Nanobody replacements against a CopG family ribbon-helix-helix protein

The surface that this nanobody covers centers on a helical stretch where leucines lie among aspartates, bordered by loops, short pieces of strand and part of another helix. It belongs to the target, a CopG family ribbon-helix-helix protein from Haloferacales.

The target sequence is: MPRMDHNPTSRVSFGIDDDVLDEFDGICDDEGVSRSERLRALVKQDVARHSDDDQDGMTLPETDRLTDAYLTLLDAAEPLHDAGLRVSREAAMNRLYSNDTPKSAVMDELIRPLKKQGFVKIDPAMSTVWITVRPPE

The starting nanobody (VHH), 116 residues long, is: QLQLVESGGGLVQAGGSLRLSCTASGSHFAMGWFRQGPGKEREFVAVITIKGGLTYYVDSVKGRFTISRDNAKNTLYLQMNSLKSEDTAVYYCAAWVYDGHVERYWGKGTRVTVSS

Structure prediction before any mutation:
């Protein structure tokens, strides 16, 4: 089925051994995701893995505004077993909005720049989007 | 309004040590040190969180400076060892307060001069 999407996308086609694909489809069924969705996630994960090296060296975000946001998220986050330090997107937005940053701007002006600099990850789940906060080294 | 009072600055020879203190007058969730050298912009040095005691340092001071806090006294410390001339600066205490929004408060600063 074609996917309706506002972001530009490219279509990718390749061959794969039938028995490997059958096993992959079994994994997708167990996880409750489509073949295409899992393939997209794996590609994104590989890109993220290769782009993280320079971000691990940063001590704090590059601006005072982003540093304040990061420390606020770190204070708000709760440890979860095996999931790390997490705060829901809604709780993060409630902690981060201000006169200078309305709620509608929190994701674009604070959280996504923090993700780009390697201080948080955005982890979608079925009913909640999690912000996973990187602790110090 | 939260108030911060630094102390412990002074003149020290290169290779020496100095300990800075900062006492906070109210509630906060993190404290830290920044510094401003002659003709330079203020730069981050170290921060400690109250929850969990997590510490962050700028690379140029890792292994030489130690940030710590006495929670009972609301007092922040910076132990500075193996001081170098490039550590010469006014050192500012900072505290982060959350009260429906985040605010960062500053102390007046304490001068550290490292002579060769």
């Amino acid at each position: 089925m074609p996917r309706m999407d506002h972001n530009p996308t490219s279509r990718v086609s390749f061959g794969i051994d039938d028995d490997v694909l059958d096993e992959f489809d079994g994994i997708c069924d167990d996880e409750g995701v489509s073949r295409s969705e899992r393939l997209r996630a794996l590609v994104k994960q590989d890109v993220a893995r290769h782009s993280d090296d320079d971000q691990d060296g940063m001590t704090l975000p590059e601006t005072d505004r982003l540093t304040d946001a990061y420390l606020t998220l770190l204070d708000a986050a709760e440890p979860l077993h095996d999931a790390g330090l997490r705060v829901s997107r809604e709780a993060a937005m409630n902690r981060l909005y201000s006169n200078d940053t309305p709620k509608s701007a929190v994701m674009d002006e604070l959280i996504r720049p923090l993700k780009k600099q390697g201080f948080v990850k955005i982890d979608p789940a079925m009913s909640t989007v999690w912000i996973t906060v990187r602790p110090p080294e | 309004q939260l108030q911060l009072v630094e102390s412990g600055g002074g003149l020290v020879q290169a290779g020496g040590s100095l300990r800075l203190s900062c006492t906070a007058s109210g509630s906060h969730f993190a404290m830290g040190w920044f510094r401003q050298g002659p003709g330079k912009e203020r730069e981050f040095v170290a921060v400690i969180t109250i929850k969990g005691g997590l510490t962050y340092y700028v690379d140029s001071v890792k292994g030489r400076f130690t940030i710590s806090r006495d929670n009972a006294k609301n007092t922040l410390y910076l132990q500075m060892n193996s001081l170098k001339s490039e550590d010469t600066a006014v050192y500012y205490c900072a505290a982060w307060v959350y009260d429906g929004h985040v605010e960062r408060y500053w102390g007046k600063g304490t001068r550290v001069t490292v002579s060769s």

All structures and binding outcomes here are computational estimates, and none has been measured. Numbering runs sequentially along each chain and follows no antibody scheme. Each mutant is made from the best design so far, called the template, and is compared with it.

The starting design is the first template. Its Phe29, Val47 and Trp96 gather around target Leu71, while its Phe44, Leu54 and Tyr56 cover target Thr59, Leu60 and Pro136 between them. Salt bridges join binder Arg42 and Arg104 to target Asp64, binder Lys51 to target Glu78, and binder Lys62 to target Glu137.

The mutant Y56D ranks far worse than the template. Binder Tyr56 lies against target Leu60, Tyr70, Leu74 and Pro136 and hydrogen bonds to Tyr70. With aspartate there, no reliable complex is predicted. A short, charged side chain probably cannot fill this largely nonpolar site and is costly to bury in it.

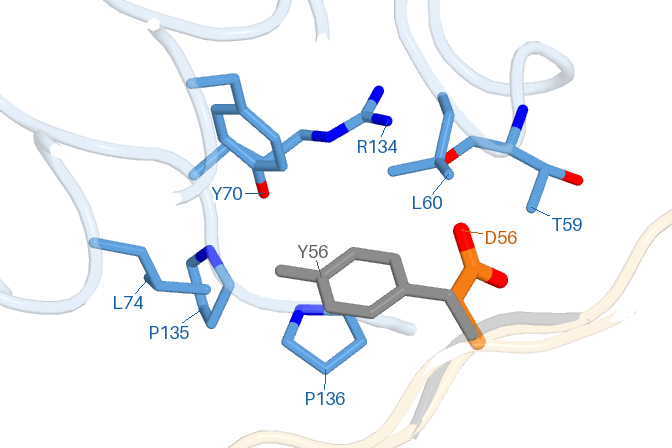
Y56D is overlaid on the template's pose near target Leu60, Tyr70, Leu74 and Pro136, with the old side chain gray, the new one orange and target residues blue. In every panel, a dashed line is a polar contact in that particular model; some don't hold up in repeat predictions, and the text doesn't count them.

Y98A ranks about the same, and the template is kept. Binder Tyr98 rests on target Arg95, which alanine hardly reaches, while binder His101 gains a contact with target Ser98. Either the ring contributes little or the new contact makes up for it.

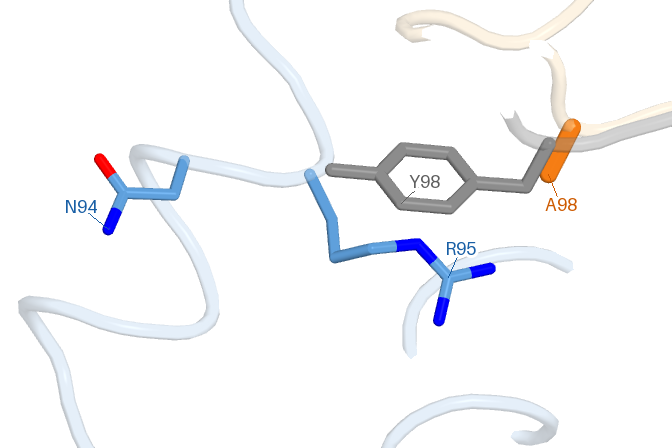
Y98A is shown beside target Asn94 and Arg95.

F29Y brings a large predicted loss. Binder Phe29 sits on target Leu71, Thr72 and Asp75 in the helix, and the tyrosine mutant cannot be placed with confidence. The only addition is a hydroxyl, which suggests that the ring tip has little room or that a polar group there sheds water without finding a partner.

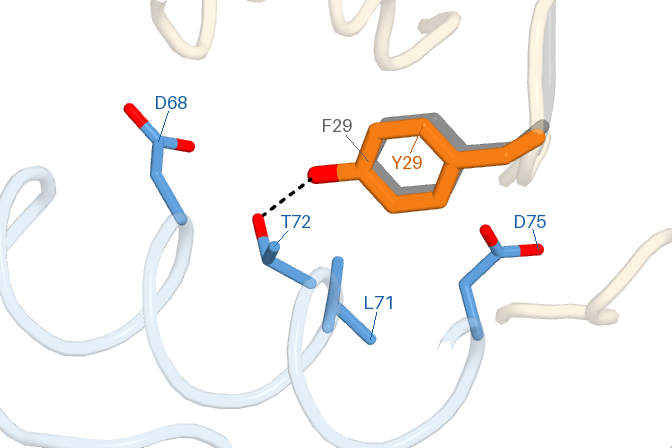
F29Y is shown with target Asp68, Leu71, Thr72 and Asp75.

R104S is computed to be strongly unfavorable. Binder Arg104 lies along target Asp64 and forms salt bridges with both Asp64 and Asp68. Serine has neither the charge nor the reach to span these carboxylates, a likely reason why the mutant has no well-defined position on the target.

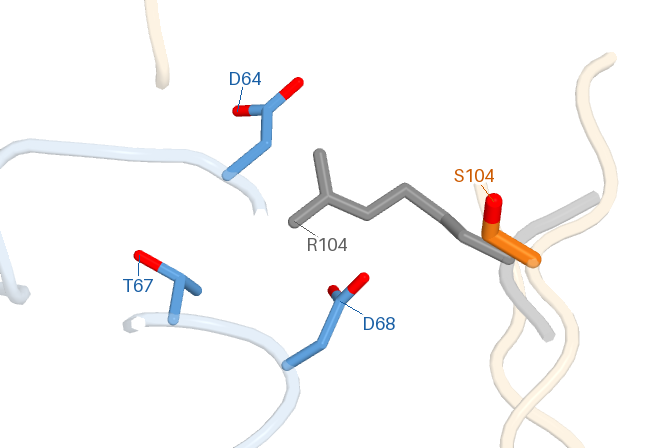
R104S is overlaid on the template's pose beside target Asp64, Thr67 and Asp68.

The double mutant F29H+L54F ranks far worse. It puts a smaller, polar ring where binder Phe29 meets target Leu71, and a bulkier side chain where binder Leu54 meets target Pro136. The modelled complex is too uncertain to show new contacts. A dislike of polarity at position 29 would agree with F29Y, but either replacement could be responsible.

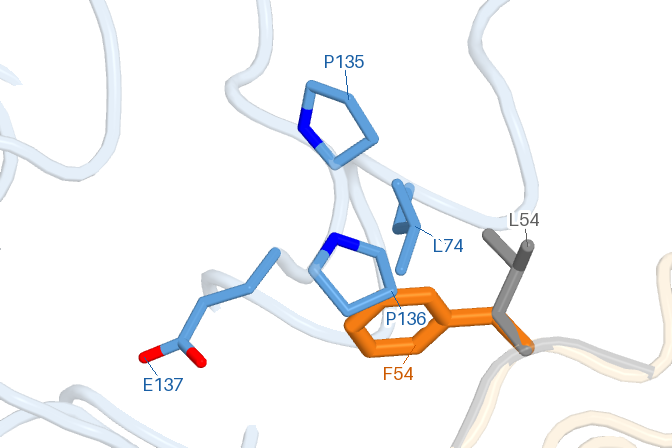
L54F is overlaid on the template's pose near target Leu74, Pro135, Pro136 and Glu137.

With Y56A, the predicted loss is large. Alanine removes the ring that spans target Leu60, Tyr70, Leu74 and Pro136, along with its hydrogen bond, and no dependable pose remains. Since alanine adds no charge, losing the tyrosine may be enough to explain the aspartate result too.

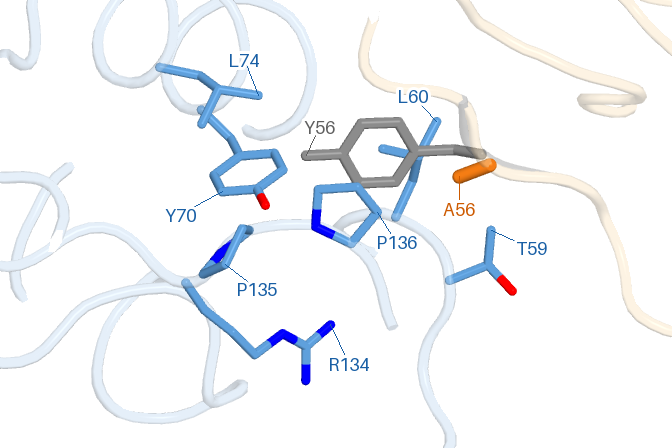
Y56A is overlaid on the template's pose among target Leu60, Tyr70, Leu74 and Pro136.

Y56H+G100S+R104F ranks far worse than the template. Histidine offers the site around target Leu60 a smaller, more polar ring, and phenylalanine cannot form salt bridges with target Asp64 and Asp68. Binder Gly100 only grazes target Tyr97. The mutant's placement is uncertain, and although earlier results point to positions 56 and 104, the effects are not separated.

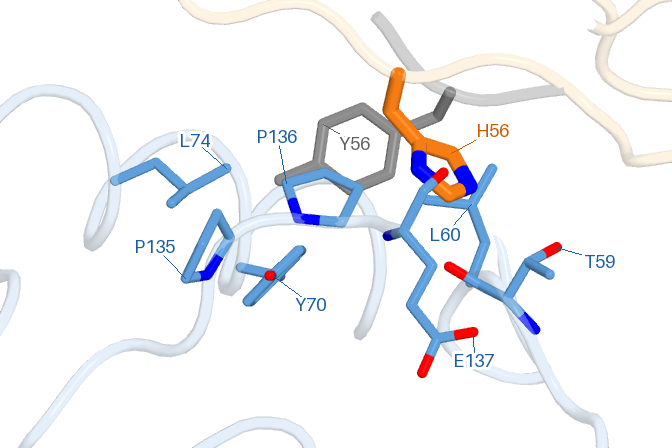
Y56H is shown with target Leu60, Tyr70, Leu74 and Pro136.

W96I+Y98E+G100I is computed to be highly unfavorable. Binder Trp96 covers target Asp68 and Leu71 and hydrogen bonds to Asp68, a bond that an isoleucine side chain cannot make. Glutamate replaces the ring on target Arg95, and a branched residue replaces the flexible glycine near target Tyr97. No convincing complex emerges. Losing the tryptophan is a plausible cause, as is a change in loop shape.

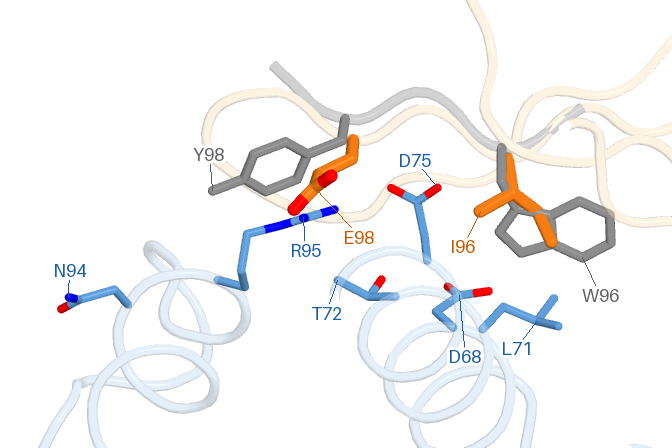
W96I+Y98E is overlaid on the template's pose near target Asp68, Leu71, Asn94 and Arg95.

W96R+V102I+R104G gives a large predicted loss. All three original binder residues touch target Asp68: Trp96 with a hydrogen bond, Val102 by packing and Arg104 with a salt bridge. The mutant finds no trustworthy pose, so an arginine at position 96 apparently does not make up for disturbing this cluster.

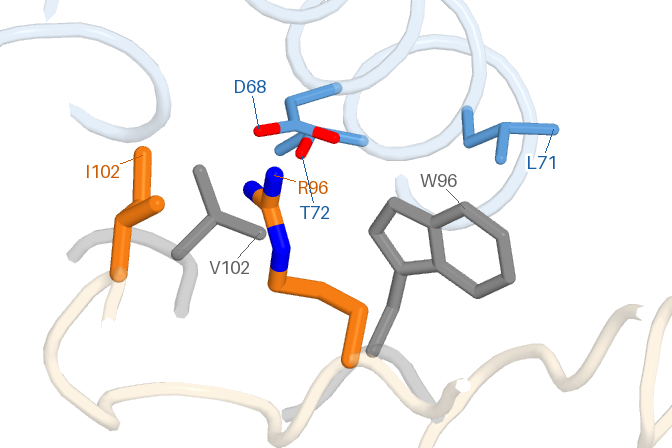
W96R+V102I is overlaid on the template's pose beside target Asp68, Leu71 and Thr72.

The single replacement T49G ranks far worse. Binder Thr49 only brushes target Leu74, so its contacts do not explain why the predicted complex becomes unreliable. Glycine may loosen the local backbone or leave a gap beside neighboring interface residues.

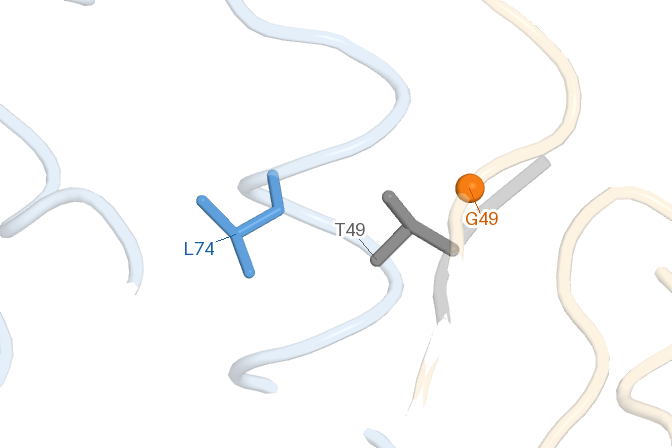
T49G is shown next to target Leu74.

For K51R+G100D+H101Y, the computed effect is strongly unfavorable. Binder Lys51 hydrogen bonds to the backbone of target Asp75 and Ala77 and pairs with Glu78, whereas binder Gly100 and His101 just skim target Tyr97 and Ser98. The mutant has no clear pose. Arginine keeps the charge but may not fit the lysine's geometry, and aspartate adds negative charge near an acidic surface, though neither effect is isolated.

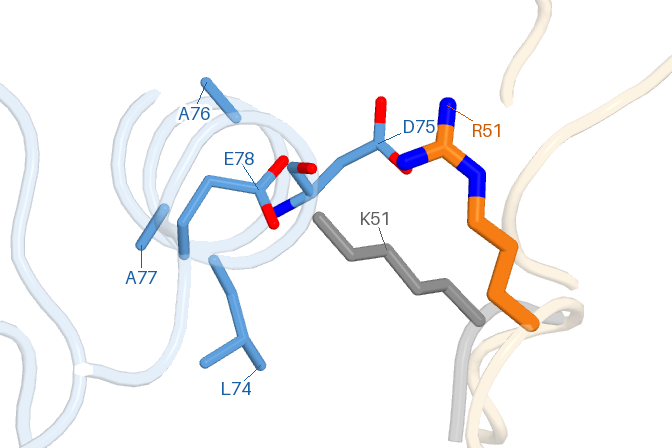
K51R is overlaid on the template's pose near target Asp75, Ala77 and Glu78.

R104G ranks far worse. Glycine removes the side chain that bridges target Asp64 and Asp68, and the binder is no longer confidently placed. Serine and glycine fare alike here, which points to the loss of the arginine as the shared cause.

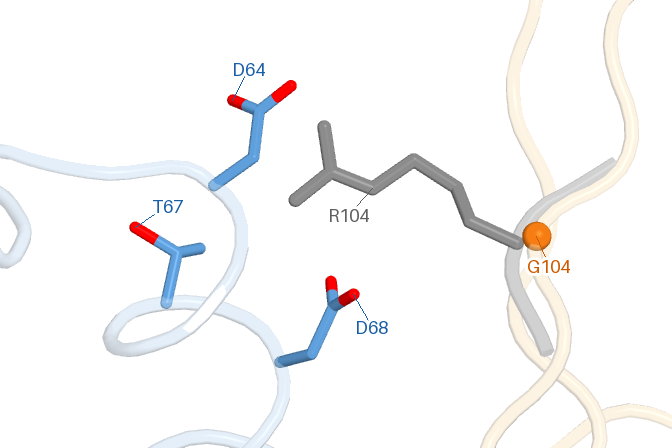
R104G is overlaid on the template's pose beside target Asp64, Thr67 and Asp68.

T49I+H101G ranks better and becomes the template. Where binder Thr49 scarcely reaches target Leu74, Ile49 packs against both Leu71 and Leu74. Binder position 101 trades a faint contact with target Ser98 for an equally faint one with Tyr97. Isoleucine keeps the branching of threonine while presenting more nonpolar surface to the leucines. That is a plausible source of the gain, but neither replacement is tested alone.

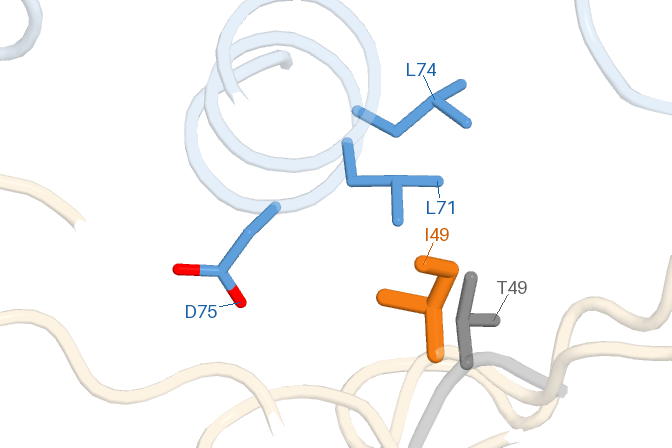
T49I is shown with target Leu71, Leu74 and Asp75.

Y98A+G100P+E103R yields a predicted gain, and all three replacements are carried forward. In the template, binder Tyr98 lies on target Arg95 and also hydrogen bonds to the backbone of target Asn94. Alanine retains only a slight contact with Arg95. Binder Pro100, like the glycine before it, lightly touches target Tyr97 and Ser98, but its neighbor Gly101 gains a backbone-to-backbone hydrogen bond with Tyr97.

Proline may hold the loop in a shape that allows this bond. Binder position 103 has no lasting target contact before or after, although exchanging glutamate for arginine could suit the acidic surface from a distance. The share due to each replacement is unknown.

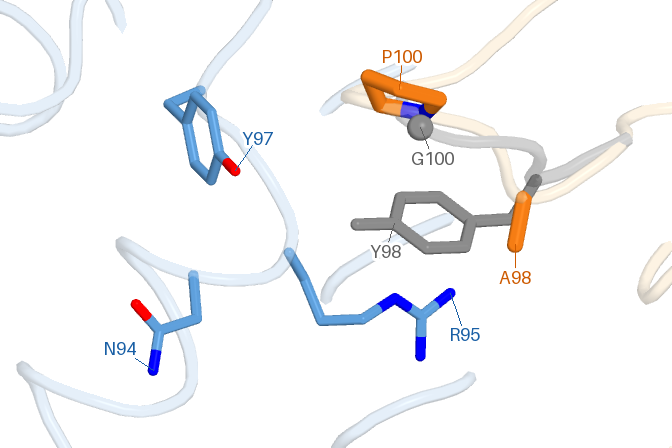
Y98A+G100P is shown with target Asn94, Arg95 and Tyr97.

L54Y+W96V+V102W ranks far worse than this template. Valine gives up the Trp96 hydrogen bond to target Asp68 and offers less surface to Leu71. The other replacements add bulk where binder Val102 meets target Asp68 and binder Leu54 meets target Pro136. With no reliable complex to inspect, a cavity at one position and crowding at the others are both possible.

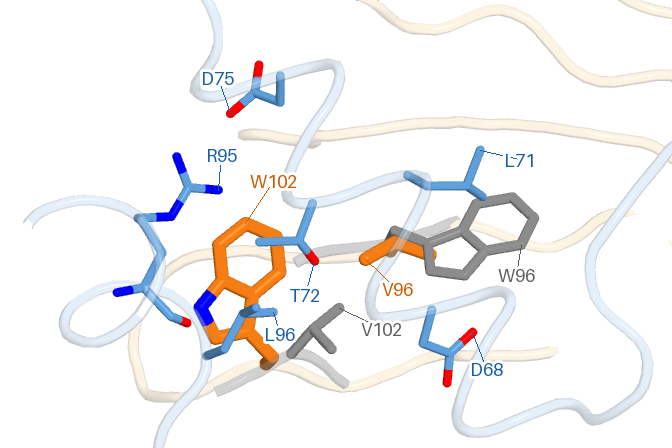
W96V+V102W is overlaid on the template's pose near target Asp68, Leu71, Arg95 and Leu96.

G52R is computed to be favorable and joins the template. Binder Gly52 has no consistent contact with the target. Arg52 forms a salt bridge with target Glu78, hydrogen bonds to the backbone of Ala77 and rests against Pro79. As the only replacement, it accounts for the gain, probably because its long, positive side chain reaches an acidic edge that glycine cannot.

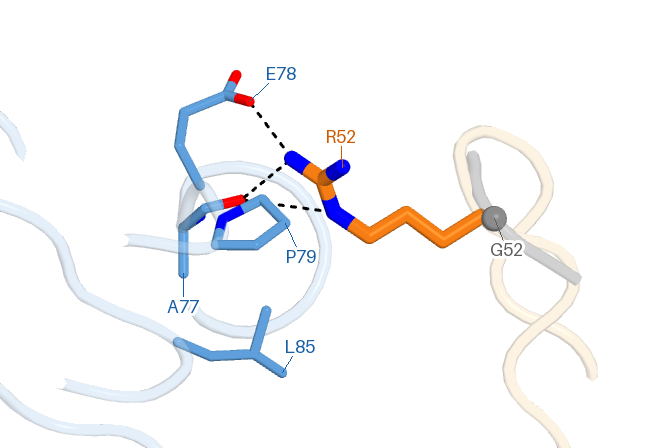
G52R is shown with target Ala77, Glu78, Pro79 and Leu85.

I49W+T55I+R104Y produces a large predicted loss, leaving the template as it is. Binder Ile49 by now fits against target Leu71, Leu74 and Asp75, where tryptophan may be too large, while binder Thr55 makes only glancing contact with target Pro136. Tyrosine at position 104 forfeits the salt bridges to target Asp64 and Asp68. The mutant has no dependable pose, and since removing Arg104 alone is so damaging in earlier mutants, this says little about the other two replacements.

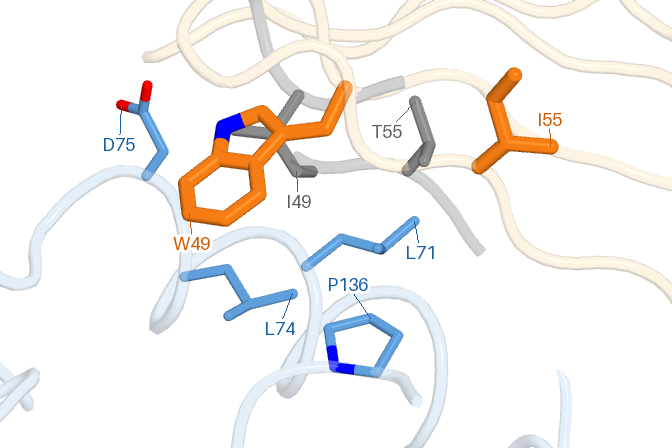
I49W+T55I is shown with target Leu71, Leu74, Asp75 and Pro136.

The best design overall is T49I+G52R+Y98A+G100P+H101G+E103R, which ranks far better than the starting nanobody and has a confidently predicted interface. Its sequence is: QLQLVESGGGLVQAGGSLRLSCTASGSHFAMGWFRQGPGKEREFVAVIIIKRGLTYYVDSVKGRFTISRDNAKNTLYLQMNSLKSEDTAVYYCAAWVADPGVRRYWGKGTRVTVSS

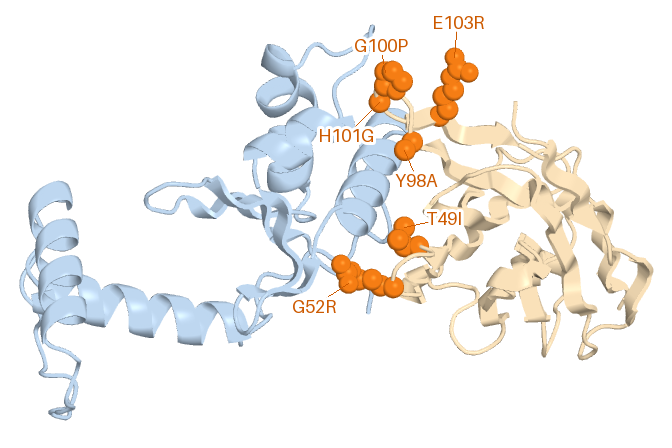
The final complex is shown with the target pale blue, the binder pale orange and the side chains that differ from the start as orange spheres.

Against this target, the predictions favor nonpolar side chains over the helix leucines. Binder Phe29, Val47, Ile49 and Trp96 surround target Leu71, with Ile49 extending to Leu74 and Trp96 hydrogen bonding to Asp68, which binder Val102 also touches. Alongside, binder Phe44, Leu54 and Tyr56 cover the target loops at Leu60 and Pro136. Tyrosine is preferred at position 56 over everything tried. Its modelled hydrogen bond goes to target Tyr70 at the start and Arg134 at the end, so its packing on the loops is the steadier feature.

Around that center, the predictions favor long, positive side chains that reach the target's carboxylates: binder Arg104 for Asp64 and Asp68, and binder Lys51 and Arg52 for Glu78 and the nearby backbone. The binder loop at positions 98 to 101 needs no large side chain, and in the best design it meets target Tyr97 backbone to backbone.

The predictions argue against shrinking Tyr56, removing Arg104, adding a hydroxyl to Phe29 or putting glycine at position 49, each of which is strongly unfavorable alone. Replacing Trp96, Lys51, Leu54 or Val102 also calls for caution, though that evidence comes only from mutants with several replacements.